Reshaping a minibinder against GrpE

The surface that the binder covered on GrpE, from a Dependentiae bacterium, was a patch of strands and loops with a stretch of helix alongside, mixing hydrophobic side chains with exposed glutamates. Every structure and binding outcome here is a prediction, with no affinity measurement behind it.

Target sequence: MESEDLKQDFSSTGAQESQQADEIKKYKEQAEKAALMCAYLSADFDNYKKRIEKERAQWMDQAAEDVLIHILPIRDDIDRGLVETGSEQQPGLHSKGLELIAKGFSKVLAQYNVEEIPLKQEFDPHLFEAIMSVPSEQHTSGEVIAILRKGYMRKGKVLRPAEVSVAL

Starting binder: DDEDEREAIAAARAVLDSDDDDDRRRLRRAIRRLRSRSGNRRERDGVRRLLNRIYLLAKKRGKASVIVALLAV

Predicted structure:
Amino acid sequence: MESEDLKQDFSSTGAQESQQADEIKKYKEQAEKAALMCAYLSADFDNYKKRIEKERAQWMDQAAEDVLIHILPIRDDIDRGLVETGSEQQPGLHSKGLELIAKGFSKVLAQYNVEEIPLKQEFDPHLFEAIMSVPSEQHTSGEVIAILRKGYMRKGKVLRPAEVSVAL
Amino acid sequence: DDEDEREAIAAARAVLDSDDDDDRRRLRRAIRRLRSRSGNRRERDGVRRLLNRIYLLAKKRGKASVIVALLAV
């Protein structure tokens, strides 16, 4: 009667050990996959953080640049004032103060990498905007004669083109 | 926007080919339209790049001076 139970117990013990080994292998594989997924997510998050840090720096620089563009008309007003005081019969007292303000303004612009676009004889539509054509015996047609409103560059980019007169 | 750019280039080529009063008016009109539609910095930069391409086209044909005078609008 009970001798047949040895076969059952022997078979059941072997099946339990194999089933437990299979389950342990399955859980180990799941843990390894989860660890790999965590490593990928951590690397992706690190890359995202680096990208956001770069974008933040670019946004701050762009914001400063936008302010600088709006300050340029104030420099135009200073330049106009210098011309007006220089044409008076008694220039000097107020024009010296205005020259010092203009010099200080230029120092601040240089601190932020803003440079004046220099006069060039050859027209360049990237740097200049032609707003007036005048006859000139001293220039060939299409040459730049004079800067009528200063243009500015920053970090290799044109913030505002120089407005120029060109020869007919 | 793309239509305005194509018109400006076509008008510039017409000026370079024949340079009559109609072609000059066409180019001036196209440039004014581009400038009037360029309200922000990105749009103004785009117009400047287009005008540079027009200038380079004229320069290759030895007619840069013609185009520069017409850009003064």
């Amino acid at each position: 009667m009970e001798s047949e139970d040895l076969k059952q117990d022997f078979s059941s013990t072997g099946a339990q050990e194999s089933q437990q080994a299979d389950e342990i292998k399955k859980y180990k594989e799941q843990a390894e996959k989860a660890a790999l997924m965590c490593a990928y997510l951590s690397a992706d998050f690190d890359n995202y953080k680096k990208r956001i840090e770069k974008e933040r720096a670019q946004w701050m620089d762009q914001a400063a640049e936008d302010v600088l563009i709006h300050i340029l008309p104030i420099r135009d007003d200073i330049d106009r004032g210098l011309v007006e005081t220089g044409s008076e019969q008694q220039p000097g007292l107020h024009s010296k103060g205005l020259e010092l303000i203009a010099k200080g303004f230029s120092k601040v612009l240089a601190q932020y990498n803003v440079e004046e676009i220099p006069l060039k004889q050859e027209f360049d539509p990237h740097l200049f905007e032609a707003i007036m054509s005048v006859p000139s015996e001293q220039h060939t047609s299409g040459e730049v004669i004079a800067i009528l409103r200063k243009g500015y560059m920053r970090k290799g980019k044109v913030l505002r083109p120089a407005e120029v007169s060109v020869a007919l | 926007d793309d239509e305005d750019e194509r018109e400006a280039i076509a008008a510039a080529r017409a000026v370079l080919d024949s340079d009559d009063d109609d072609d000059r008016r066409r180019l001036r009109r196209a440039i004014r339209r581009l400038r009037s539609r360029s309200g922000n910095r990105r749009e103004r930069d785009g117009v400047r790049r287009l005008l540079n391409r027009i200038y380079l086209l004229a320069k290759k044909r030895g007619k840069a001076s013609v185009i520069v005078a017409l850009l003064a609008v």

The 73-residue binder engaged mainly through its third and fourth helices and its C-terminal tail. Each mutant was built on, and compared with, the incumbent, meaning the best design up to that point.

The first swap was A69N, in helix 4, where the alanine only grazed the target's Ser133. The predicted effect was stronger binding, and the mutant became the incumbent. Asn69 hydrogen-bonded to the target's Ser133 and Ser141 and to the backbone of Ala167. Its amide apparently reached polar partners that a methyl group could not use.

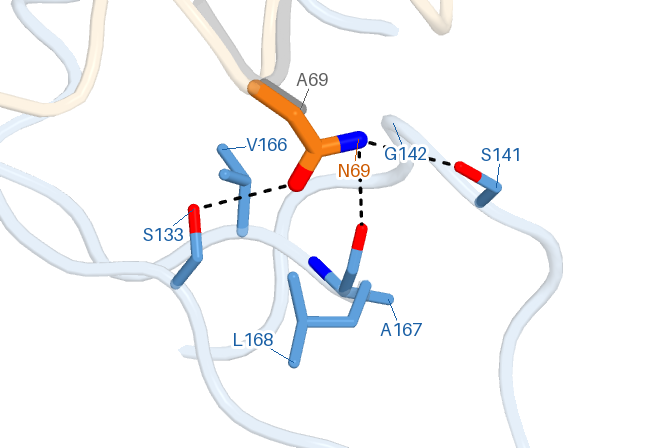
A69N beside the target's Ser133, Ser141 and Ala167, with the old side chain gray, the new one orange and target residues blue. Dashes in these pictures mark polar contacts in a single prediction; the discussion ignores those that don't recur across predictions.

Next came R35Y, K59N and L71I together. Arg35 in helix 2 and Lys59 in helix 3 formed salt bridges with the target's Glu129 and Glu122, respectively, while Leu71 in helix 4 rested against its Phe123. When these swaps entered the incumbent, predicted binding declined. The complex could not be modelled reliably. Losing the charge pairs may have hurt, but no single swap could be blamed.

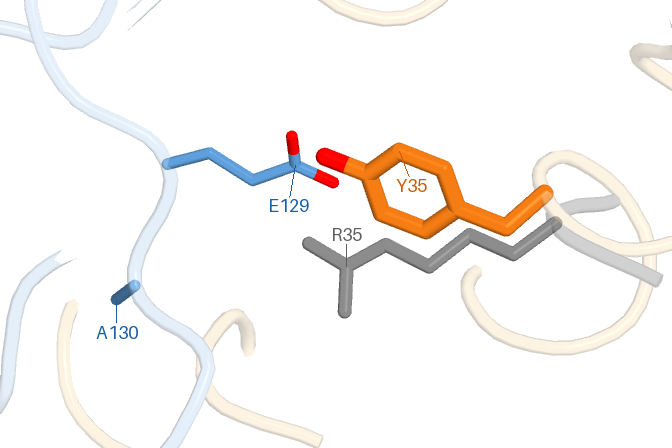
R35Y near the target's Glu129 and Ala130.

S65L replaced a helix 4 serine that lay against the target's Ser141. Against the incumbent, it lost on predicted binding by a wide margin. No trustworthy arrangement emerged; I suspect there was too little room for leucine beside that target loop.

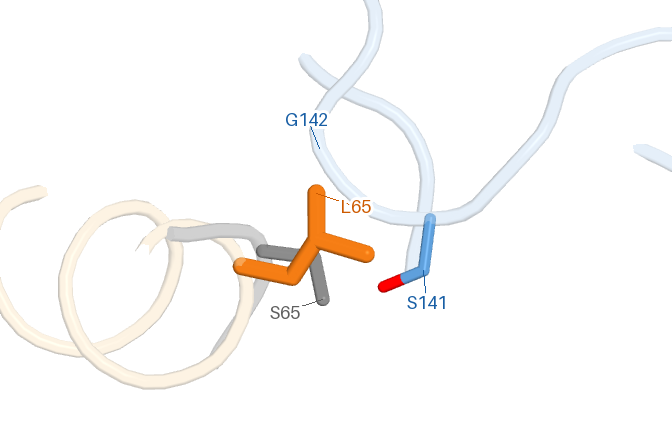
S65L near the target's Ser141 and Gly142.

V68K changed a helix 4 valine nestled among the target's Phe123, Gly142 and Val166. With this swap, the target was expected to be held far more weakly. The binder's placement became uncertain, plausibly because a long, charged side chain suited this close hydrophobic contact poorly.

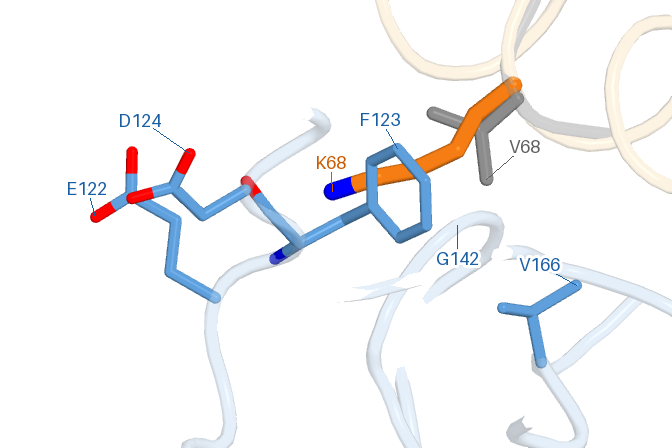
V68K, laid onto the earlier design's pose, with the target's Phe123, Gly142 and Val166.

N52T altered a helix 3 asparagine that touched the target's Pro125. Computed binding strength seemed level with the incumbent's, and the swap was not kept. Threonine met the same proline, suggesting that the amide had contributed nothing special.

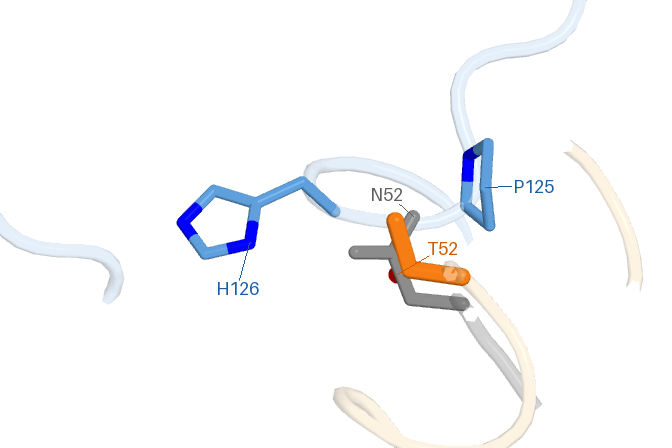
N52T near the target's Pro125 and His126.

The following mutant combined N52A, A58G and S65G. Asn52 and Ser65 lay against the target's Pro125 and Ser141, respectively, and Ala58 in helix 3 had no lasting target contact. The predicted effect was much stronger binding, and all three swaps were carried forward. Ala52 touched the target's His126 as well as Pro125, Gly65 skimmed Ser141 and Gly142, and Gly58 stayed out of contact. The binder's Ala72 also rested on the target's Ile131. Smaller side chains may have let the helices settle closer, though the credit belonged to the set.

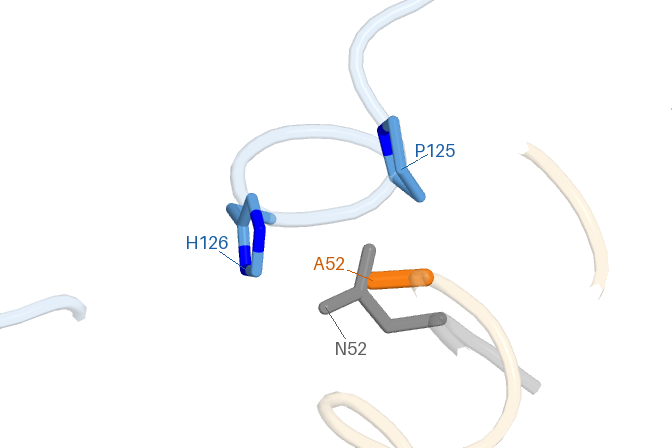
N52A near the target's Pro125 and His126.

R41L removed a helix 3 arginine that formed a salt bridge with the target's Glu65, hydrogen-bonded to the Val158 backbone and leaned on Ile69 and Leu159, albeit near the like-charged Lys157. Once it was introduced, modelled binding declined. Leucine kept only Ile69, and in this background relief from the repulsion apparently did not repay the lost interactions.

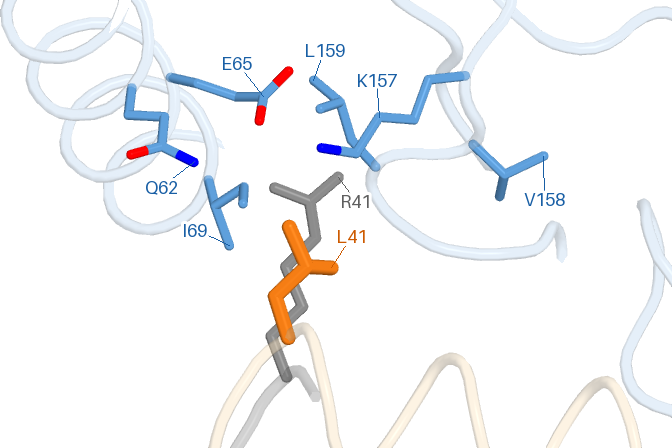
R41L among the target's Glu65, Ile69, Lys157 and Val158.

R48I replaced another helix 3 arginine, which stretched across the target's His126, Val158 and Pro161. Compared with the incumbent, it lost on computed binding. Isoleucine touched His126 alone, presumably being too short to span the patch.

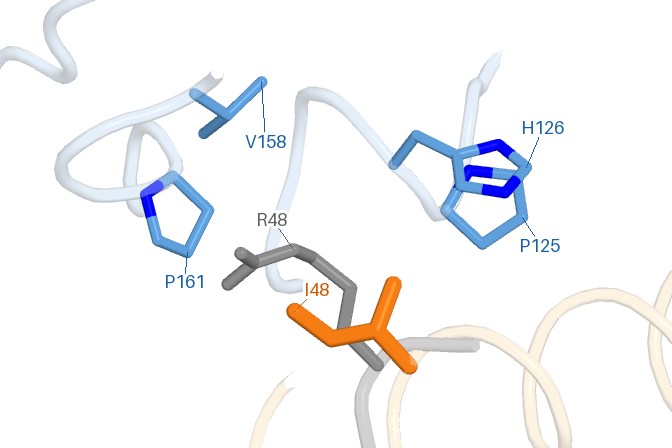
R48I near the target's His126, Val158 and Pro161.

R48N put a small polar residue in place of the same arginine, with its contacts to His126, Val158 and Pro161. The prediction was that the target would be held much more weakly. Asparagine made no persistent contact, probably lacking both the reach and the nonpolar surface.

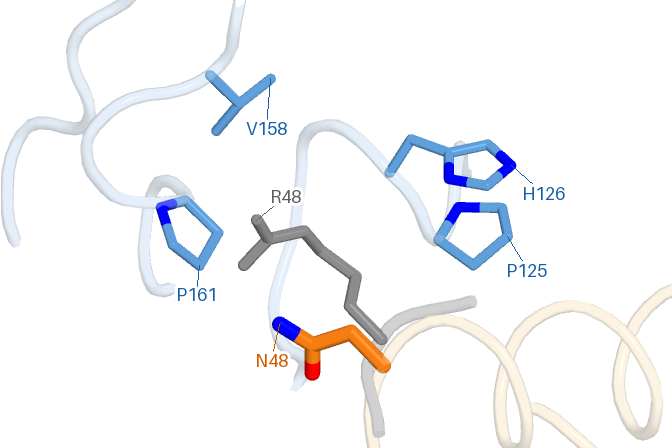
R48N near the target's His126, Val158 and Pro161.

R35K, R48S and N69F then arrived together. Arg35 paired with the target's Glu129, Arg48 covered the patch around Pro161, and Asn69 made its hydrogen bonds while touching Leu168. Predicted binding strength fell far below the incumbent's. No dependable complex was obtained. Serine was short for position 48 and phenylalanine could not replace the amide's hydrogen bonds, but their effects were inseparable from that of R35K.

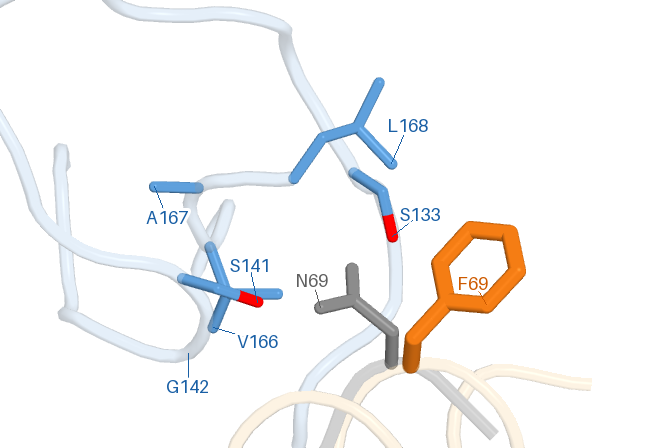
N69F among the target's Ser133, Ser141, Ala167 and Leu168.

Another mutant carried R48Y, K59P and V73A. Arg48 lay across the target's His126, Val158 and Pro161, Lys59 paired with Glu122, and the terminal Val73 brushed Ala130. The expected effect was far weaker binding. The binder's position on the target was unresolved. Proline removed a charge and could have distorted helix 3, so this said little about tyrosine itself.

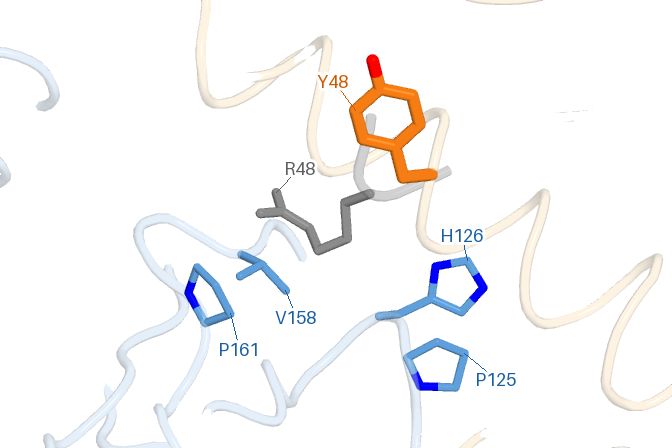
R48Y, laid onto the earlier design's pose, with the target's His126, Val158 and Pro161.

R35P took out the helix 2 arginine that lay against the target's Glu129 and formed a salt bridge with it. With proline introduced, predicted binding held steady, and the incumbent stayed. Pro35 made no stable contact and the binder's Arg41 lost its hydrogen bond to the target's Val158, but the binder's Arg37 took over Glu129. That substitute may explain why Arg35 was dispensable.

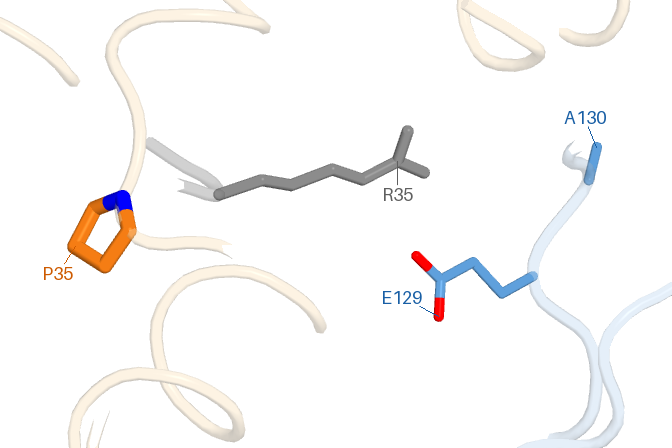
R35P near the target's Glu129 and Ala130.

R48K kept the positive charge of the arginine spanning the target's His126, Val158 and Pro161. Against the incumbent, it was predicted to lose on binding. Lysine merely grazed Pro161. The binder's Arg35 let go of the target's Glu129, and its Arg41 gave up Ile69 while gaining a salt bridge to Asp66. Charge alone seemed insufficient at position 48; arginine's length and flat guanidinium group probably mattered.

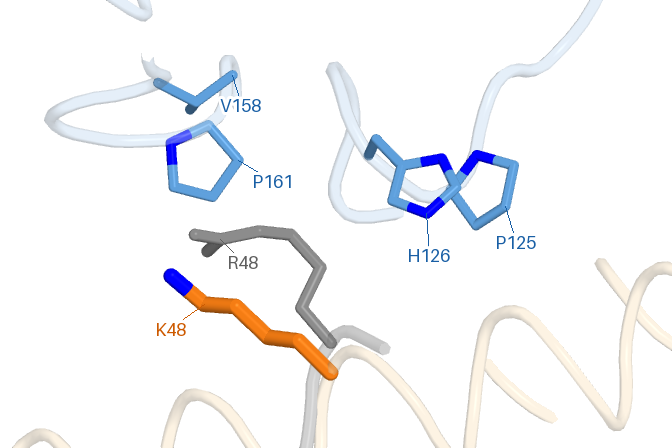
R48K near the target's His126, Val158 and Pro161.

A72V enlarged a tail residue that sat on the target's Ala130, Ile131 and Met132. With valine adopted, the target was expected to be held more tightly, and this mutant became the incumbent. Val72 kept the same partners, while neighbouring Val73 gained contact with the target's Glu129 and a backbone-to-backbone hydrogen bond with Ala130. The binder's Arg48 picked up Pro125, although Arg35 lost Glu129. Valine favors extended backbones and may have helped align the tail with the target's strand.

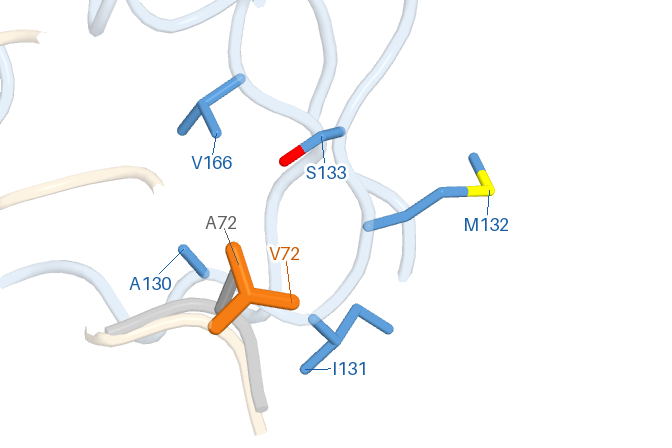
A72V beside the target's Ala130, Ile131 and Met132.

G65P replaced the helix 4 glycine that skimmed the target's Ser141 and Gly142. Computed binding strength seemed lower than the incumbent's. Proline pressed on Ser141, and the binder's Arg48 lost the target's Pro125 and His126. As with leucine, added bulk here may have displaced the binder, though proline also constrains the backbone.

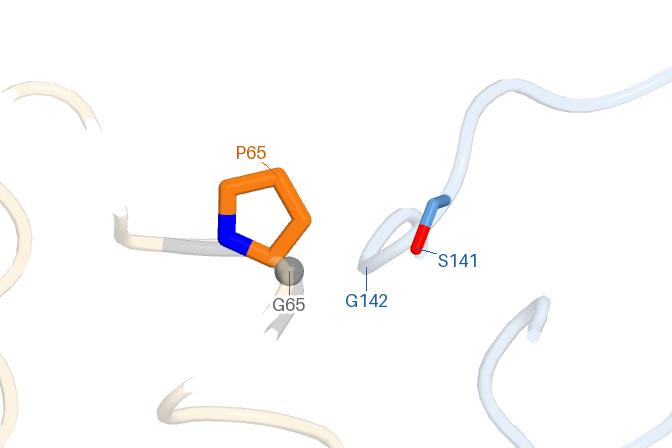
G65P near the target's Ser141 and Gly142.

L51R changed a helix 3 leucine that had only slight contact with the target's Pro125. The predicted effect was weaker binding. Arg51 brushed the target's Glu129 and Ala130 without forming a salt bridge, and the binder's Arg48 lost Pro125. These small shifts did not clearly explain the result.

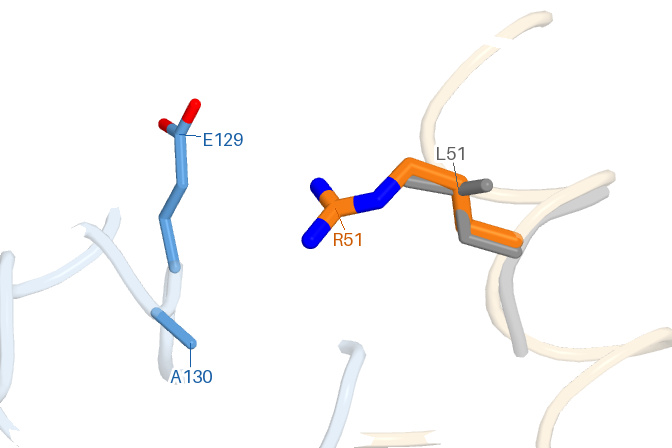
L51R near the target's Glu129 and Ala130.

I9L, S38A and R41L were made together. Ile9 in helix 1 and Ser38 in a loop had no lasting target contacts, whereas Arg41 engaged the target's Glu65, Ile69 and Val158, close to Lys157. When these swaps were introduced, predicted binding held steady, so none was kept. Leu9 and Ala38 stayed out of contact, and Leu41 lay against the target's Ile69 and Leu159. The binder's Arg35 regained Glu129, Arg48 traded Pro125 and Pro161 for Val158, and Tyr55 moved its hydrogen bond from the Phe123 backbone to Glu122. These adjustments may have offset the loss seen with R41L alone, but both the companion swaps and the background differed.

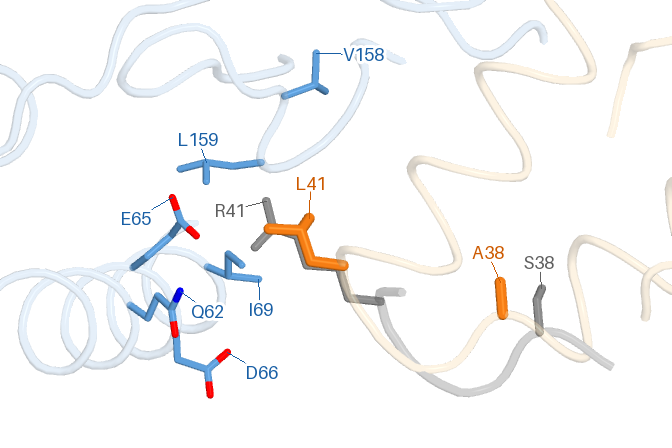
R41L and S38A with the target's Glu65, Ile69, Val158 and Leu159.

The best design overall was therefore the A72V mutant, which also carried N52A, A58G, S65G and A69N. It was predicted to bind far better than the start, with a confidently modelled interface.

Final binder: DDEDEREAIAAARAVLDSDDDDDRRRLRRAIRRLRSRSGNRRERDGVRRLLARIYLLGKKRGKAGVIVNLLVV

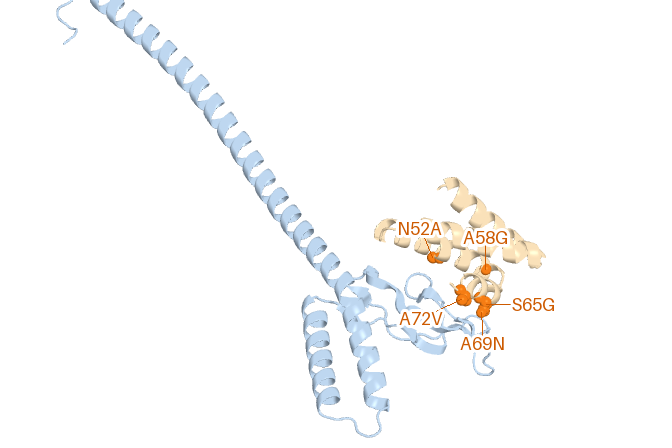
The final complex, with the target pale blue, the binder pale orange and the side chains that differ from the start as orange spheres.

On helix 3 of the binder, the predictions favored arginine at position 48, lying across the target's Pro125, His126 and Pro161; isoleucine, lysine and especially asparagine fell short. Arg41, paired with the target's Glu65, was preferred less strictly, since leucine tied in one combination. Alanine suited position 52 as part of a joint change. Tyr55 against the target's Phe123 and Pro125, and Lys59 opposite Glu122, persisted but were never tested singly.

On helix 4 and the tail, the predictions favored a tiny residue at position 65, a compact hydrophobe at 68 against the target's Phe123 and Val166, and asparagine at 69 to reach Ser133, Ser141 and the Ala167 backbone. Valine at 72 suited the target's Ala130 to Met132 stretch, with the backbone of residue 73 bonded alongside. The things to avoid were bulk or proline at 65, lysine at 68, arginine at 51 and shorter substitutes for Arg48.